# An antibody Fv against a Mesorhizobium DUF6894 family protein

The target was a DUF6894 family protein from Mesorhizobium, possibly a single domain of it: MAHGTTSSPPNLGLESLTDSRNNMPRYFLDLYNGDGLTVDREGQVFDTRERLRREAIRILPDIVRDEILEGDRTAITVKVRDENGRQVFEASLVVSSGWCD

The starting Fv, with heavy (H:) and light (L:) chains each numbered sequentially: VH: EVQLLESGGGLVQPGGSLRLSCAASGFTLSNYKMSWVRQAPGKGLEWVSAIYRKKGKTYYADSVKGRFTISRDNSKNTLYLQMNSLRAEDTAVYYCARSLYRGIFLFQLWGRGTLVTVSS VL: QSVLTQPPSVSAAPGQKVTISCSGSSSNIGNGPVSWYQQLPGTAPKLLIYDNDDRASGIPDRFSGSKSGTSATLGITGLQTGDEADYYCGTADSSSRIGVFGGGTKLTVL

Modelled complex:
Amino acid sequence: MAHGTTSSPPNLGLESLTDSRNNMPRYFLDLYNGDGLTVDREGQVFDTRERLRREAIRILPDIVRDEILEGDRTAITVKVRDENGRQVFEASLVVSSGWCD
Amino acid sequence: EVQLLESGGGLVQPGGSLRLSCAASGFTLSNYKMSWVRQAPGKGLEWVSAIYRKKGKTYYADSVKGRFTISRDNSKNTLYLQMNSLRAEDTAVYYCARSLYRGIFLFQLWGRGTLVTVSS
Amino acid sequence: QSVLTQPPSVSAAPGQKVTISCSGSSSNIGNGPVSWYQQLPGTAPKLLIYDNDDRASGIPDRFSGSKSGTSATLGITGLQTGDEADYYCGTADSSSRIGVFGGGTKLTVL
């Protein structure tokens, strides 16, 4: 929709994601982990940036609880795409471990 | 379209066995946490079993542990519940339900259910 | 006897509001996200609320959820005759990873 300059950035936390007709756009939450990429082909609708952010972040602890992490460092990342394939948000959880002498 | 369709219910004698199927369409079943939830006639919902995404770790309610086995066939995109040593109290409508990545106990998508009746 | 406690029934007139409670413990509601389901007669359950207070897609804003301590509440305003259904809360036990439901609440719209 927007092609040019806007006068101010949006409030990233609570700003509405709905369009001018109050439709909730669909977002796709792809998961990157040690087992590779899981593509989200269905997506979810969200009406605010804070709800989108919260969902993307909350996936990470659930994956960690279900996965065996190997090595000294493992990263799990959720990348959020809009309907046009553009990445609009990213969250990562990194597990680093080592024995202390 | 995203759908779940259960089948395989029917009448079975106590001590018998039955395998339920849940055909998934419109999504890859192994990318999601999948559950069986049952409802005895006139009663509330009871979670039965779950199989987790990817590696497929399984969990069971105490009431069915050792008798029921949840599994999936990724080539057929189908979830199964093998029910052995059936008892009258296993009589219920059995629903297949899908969780999203997020939410350990979040059932966004449900099938229509399939009735299992355990009686002589 | 269900792990999560709900009142067996509630009733109100069309246009009014009701709340349905769901009481649990620190090992379930206290540590886990709560979801709410509507089951119309003869149908499969439908997700209403997830993550304590987020509405599922297509659910009108007259449905709301909240959680405080080990209790959760479903609120329904502007009651309609089509809201007459059974309502279930659900969550997971944080230590055992098993799913738990409330016993259900029958809503009658008079």

All structures and binding effects here are model predictions, and experiments might show something different.

## The charged rim and CDR-H2

When H:R98->K/L:D51->S/L:D54->E was introduced into the starting design, predicted binding declined. H:R98 had formed a salt bridge with target E42, L:D51 with R58, and L:D54 with R51 and R54. Serine gave up a charge, while the other substitutions kept theirs but altered its reach. The variant could not be placed reliably, so its new contacts were unknown.

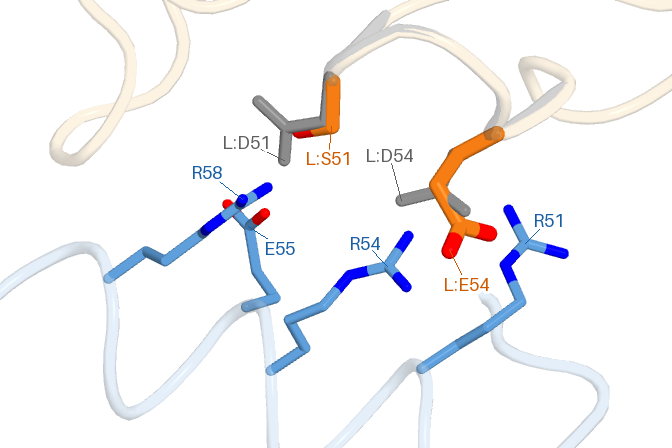
L:D54->E and L:D51->S laid onto the parent pose near target R51, R54, E55 and R58, with old side chains gray, new ones orange and target residues blue. Throughout, dashed lines are the polar contacts of just the one model drawn; the text counts only contacts that most of the models share.

Modeling suggested that, upon H:Y52->D/L:Y50->S/L:S57->R, the binder lost affinity. H:Y52 had rested against target D66, L:Y50 had hydrogen-bonded to R51, and L:S57 had grazed V45. No dependable pose emerged, though an aspartate beside D66 could plausibly have been repelled.

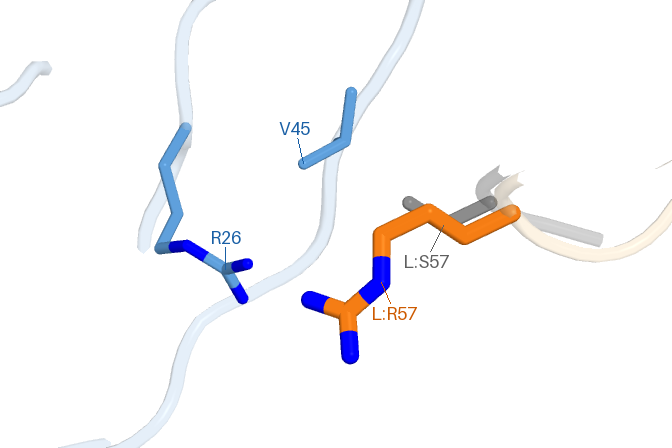
L:S57->R with target R26 and V45.

The H:Y52->I/H:R53->S/L:D51->G variant was a weaker predicted binder than the parent sequence, still the starting design. Besides changing the side chain against target D66, it removed H:R53, which touched I63, hydrogen-bonded to T38 and paired with E67. The acid facing R58 went too. Any of these losses might explain the uncertain docking.

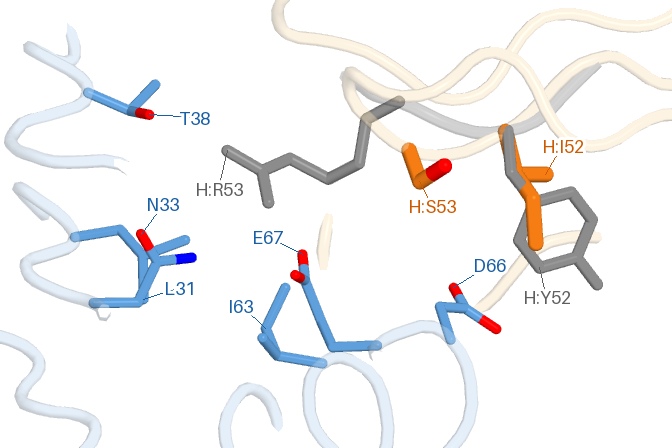
H:R53->S and H:Y52->I laid onto the parent pose near target T38, I63, D66 and E67.

## Heavy-chain loops along the strands and helix

With H:L100->I/H:Y101->V/H:G103->A, the modeled association seemed to deteriorate. H:L100 had only brushed target Q44, but H:Y101 had leaned on I59 and the H:G103 backbone had hydrogen-bonded to D62. Adjacent β-branched residues may have constrained CDR-H3, although there was no trustworthy structure to check this against.

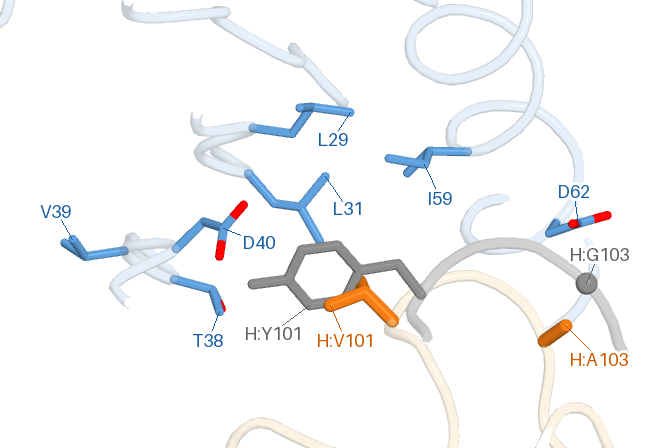
H:Y101->V and H:G103->A among target residues including L29, L31, I59 and D62.

For the binder carrying H:N31->S/H:R53->P/H:L100->H, predicted association was disfavored relative to the parent sequence. H:N31 had sat against target T38, and H:L100 had been peripheral. Proline can supply neither the hydrogen bond nor the salt bridge of H:R53, a reasonable suspect, but the pose was unresolved and the substitutions were not tested separately.

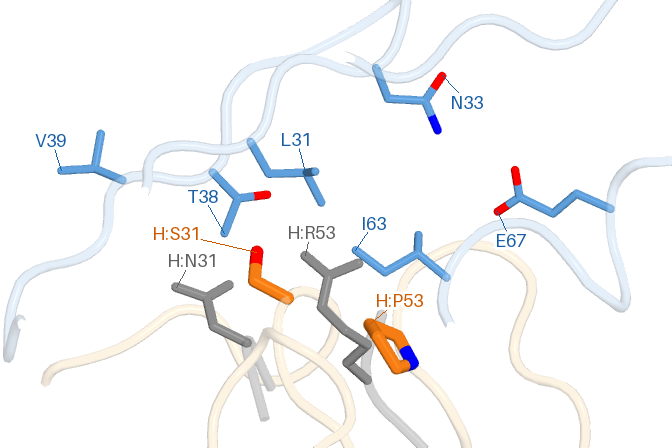
H:R53->P and H:N31->S near target L31, T38, I63 and E67.

## CDR-L2 and the neighboring loops

Introducing L:D54->I alone lowered predicted binding. The aspartate had lain against target R51 and formed salt bridges with R51 and R54, which a hydrocarbon side chain cannot do. The model no longer settled on a binding mode, suggesting that these arginines needed an acidic partner.

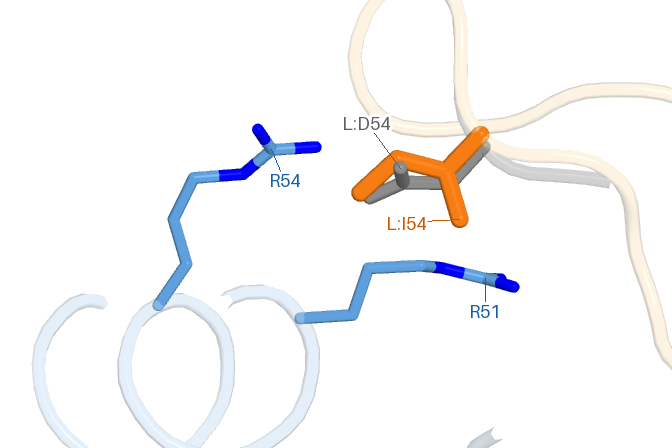
L:D54->I laid onto the parent pose beside target R51 and R54.

Upon H:Y32->G/H:K33->R/H:L100->Y, the binder was computed to lose affinity. The original residues had made only glancing contacts: H:Y32 with target D40 and E42, H:K33 with D66, and H:L100 with Q44. Those contacts did little to explain the decline, and the variant's placement was uncertain.

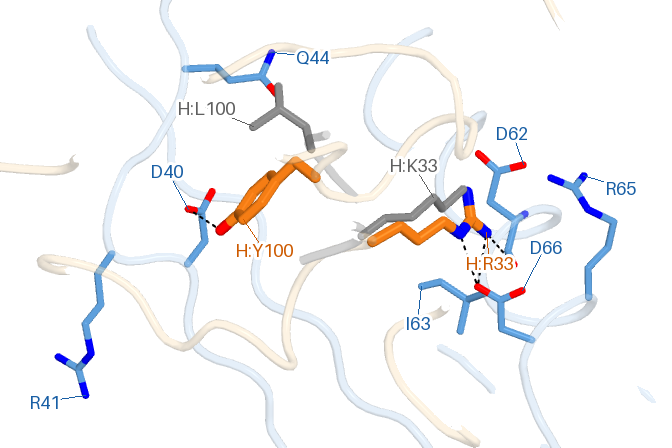
H:K33->R and H:L100->Y near target D40, Q44, D62 and D66.

The H:Y101->W/L:D54->Y/L:R97->L variant was also expected to bind more weakly than the parent sequence. It enlarged the ring beside target I59, again removed the acid facing R51 and R54, and took away the charge with which L:R97 paired with D66. With no credible pose, the tryptophan's own effect could not be judged.

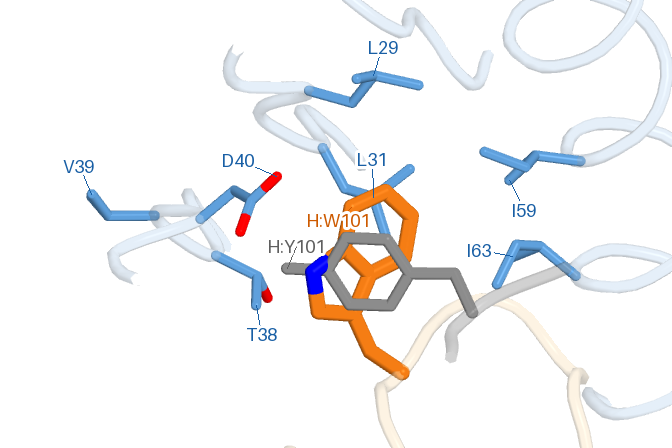
H:Y101->W among target residues including L29, L31, I59 and I63.

## CDR-H3 and the surface around I59

With H:K55->F/H:R102->K/L:D53->E, predicted association appeared to worsen. H:K55 had skimmed target D35 and I68, and L:D53 had paired with R54. H:R102 had stretched across E55, R58 and I59, forming a salt bridge with D62. Keeping the charges at H:102 and L:53 did not secure a well-defined complex, and the starting design remained the parent sequence.

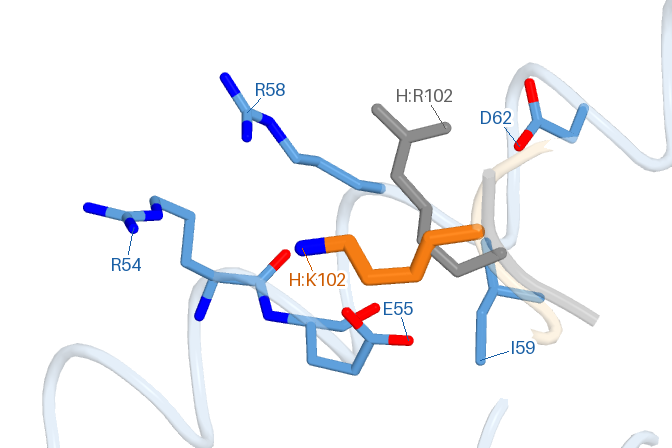
H:R102->K laid onto the parent pose near target E55, R58, I59 and D62.

For the binder carrying H:Y101->L, modeled association was favored over the parent sequence, and the substitution was kept. Leucine contacted target I59 as tyrosine had, perhaps fitting this nonpolar surface more easily. Elsewhere, H:R102 settled against D62, L:D51 against R58, and L:D54 gained a salt bridge with R58. Close contact was lost between L:D54 and R51 and between L:R97 and R65.

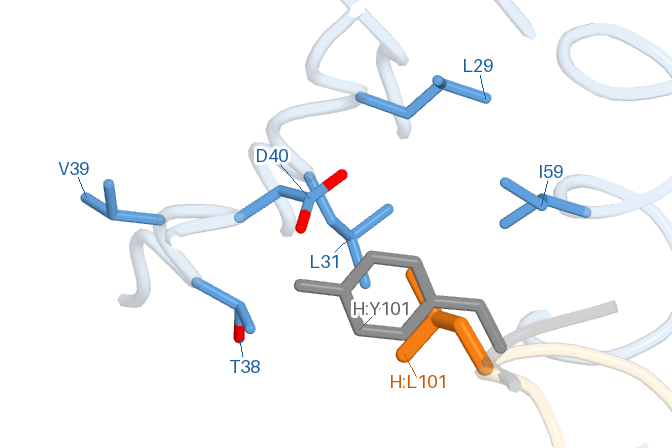
H:Y101->L with target L29, L31, T38, V39, D40 and I59.

When H:R102->P was introduced into this new parent sequence, predicted binding declined. The arginine had by then paired with target E55 and covered R58, I59 and D62, whereas proline merely grazed I59. The pose shifted, breaking the H:G103 backbone hydrogen bond to D62 and the L:D54 bridge to R58. New light-chain contacts, including a bridge from L:D51 to R54, apparently did not compensate. Proline probably covered too little surface or distorted the loop, and it was dropped.

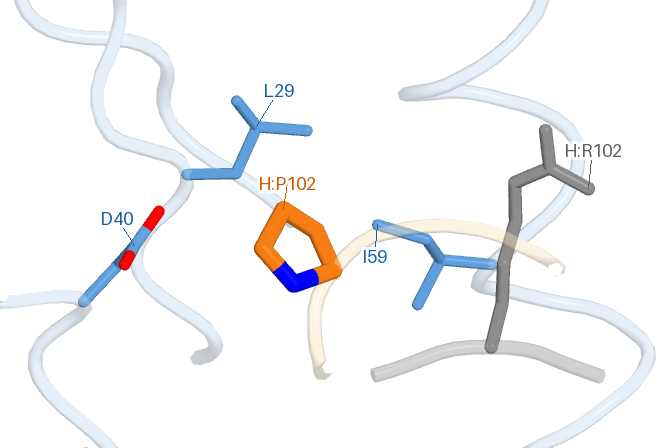
H:R102->P near target L29, D40 and I59, with the old binder laid onto the new pose.

Modeling suggested that, upon H:I104->R, the binder gained affinity, and this variant became the parent sequence. Isoleucine had made no consistent target contact, while arginine lay against R65. H:L101 traded I59 for I63 and L:Y50 met E55, as H:R102 loosened from D62 and L:D51 from R58. Given the like charges, the contacts did not fully explain the gain, though arginines can stack and the acids D62 and D66 were nearby.

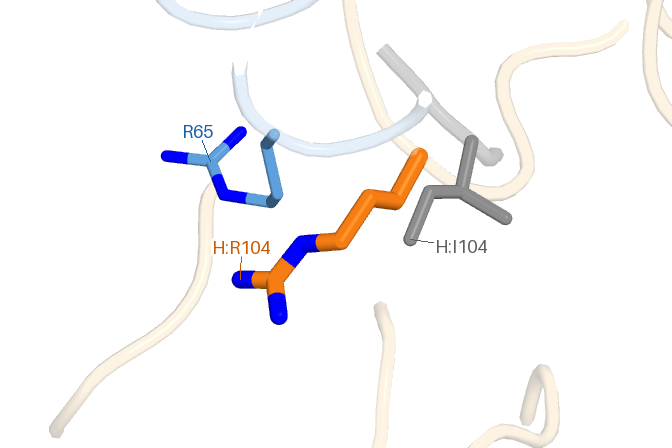
H:I104->R beside target R65.

The H:R102->Y/H:G103->R/L:D54->E variant was a stronger predicted binder than the parent sequence, and all three substitutions were carried forward. In a shifted pose, H:Y102 nestled against target L29, L31, T38, I59 and I63, hydrogen-bonding to the backbone of L29, L31 and T38. H:R103 took over the bridge to E55 from the old H:R102, paired with D62 and touched I59. The backbone hydrogen bond to D62 passed from H:G103 to H:R104, and H:L101 moved from L31 and I63 to D40.

L:E54 bridged to both R51 and R54, whereas the aspartate had by then paired with R54 and sat near the like-charged E55. The loop seemed to have divided the work, with tyrosine filling the space between strands and helix and arginine serving the acids. No single substitution could be credited, however, and L:D54->E had also been part of the weaker variant in the first step.

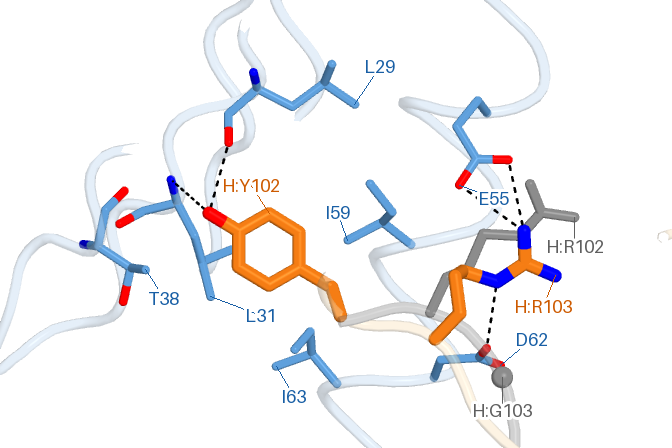
H:R102->Y and H:G103->R with target L29, L31, T38, E55, I59, D62 and I63.

## The helix ends, at R51 and at R65 and D66

With H:Y52->S/L:R55->Q, the modeled association seemed to improve, and both were retained. Serine still touched target D66, and its smaller size may have made room for neighbors: H:K33 now contacted D66 and H:Y59 hydrogen-bonded to it. H:R104 switched its salt bridge from D66 to D62. L:Q55 hydrogen-bonded to R51, as the L:R55 backbone had, without bringing a positive charge near that arginine. Either substitution could have driven the gain.

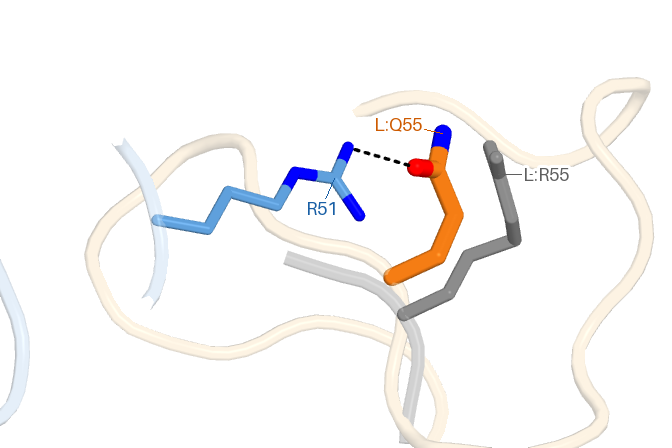
L:R55->Q beside target R51.

For the binder carrying L:S96->G/L:R97->D/L:I98->K, predicted association was favored over the parent sequence, and the set was kept. L:R97 had hydrogen-bonded to the backbone of target R65, while L:D97 formed a salt bridge with its side chain. L:G96 came lightly into contact with R65, L:K98 stayed clear like the isoleucine before it, and L:Q55 now bonded to R51 through backbone. The charge reversal was the likeliest contributor, although it was never tested alone.

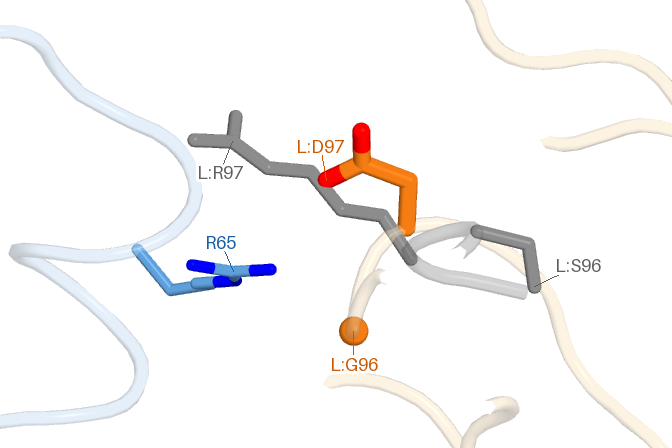
L:R97->D and L:S96->G beside target R65.

## What the target wants from a binder

That last variant was the best overall, with a confidently modeled interface and far better predicted binding than the starting design. It carried H:Y52->S/H:Y101->L/H:R102->Y/H:G103->R/H:I104->R and L:D54->E/L:R55->Q/L:S96->G/L:R97->D/L:I98->K.

Its sequence was: VH: EVQLLESGGGLVQPGGSLRLSCAASGFTLSNYKMSWVRQAPGKGLEWVSAISRKKGKTYYADSVKGRFTISRDNSKNTLYLQMNSLRAEDTAVYYCARSLLYRRFLFQLWGRGTLVTVSS VL: QSVLTQPPSVSAAPGQKVTISCSGSSSNIGNGPVSWYQQLPGTAPKLLIYDNDEQASGIPDRFSGSKSGTSATLGITGLQTGDEADYYCGTADSSGDKGVFGGGTKLTVL

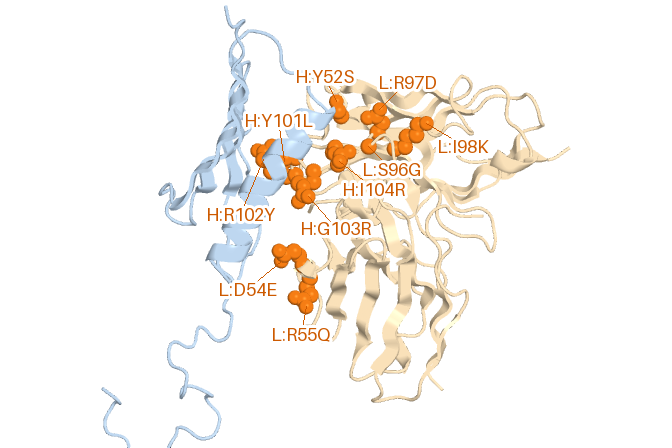
The final complex, with the target pale blue, the binder pale orange and side chains that differ from the start as orange spheres.

The predictions favored a CDR-H3 that filled the surface between the target's strands and helix. At its center, tyrosine at H:102 combined a ring for L29, L31, I59 and I63 with hydrogen bonding to the strand backbone. Beside it, they favored leucine over tyrosine at H:101, arginine at H:103 for E55 and D62, and arginine at H:104 along D62, R65 and D66.

Around that center, the predictions mostly favored complementary charge. H:R98 met target E42, H:R53 met E67 and T38, and H:K33 met D66, supported by H:Y59 and a small serine at H:52. The light chain supplied acids for the target's arginines: L:D51 for R58, L:E54 for R51, R54 and R58, and L:D97 for R65, with neutral L:Q55 beside R51.

The clearest things to avoid, on these predictions, were proline at H:102 and isoleucine in place of the acid at L:54. Variants that replaced H:R53, H:R98 or L:D51 also fared worse, but always alongside other substitutions, so the case for keeping those residues was less direct.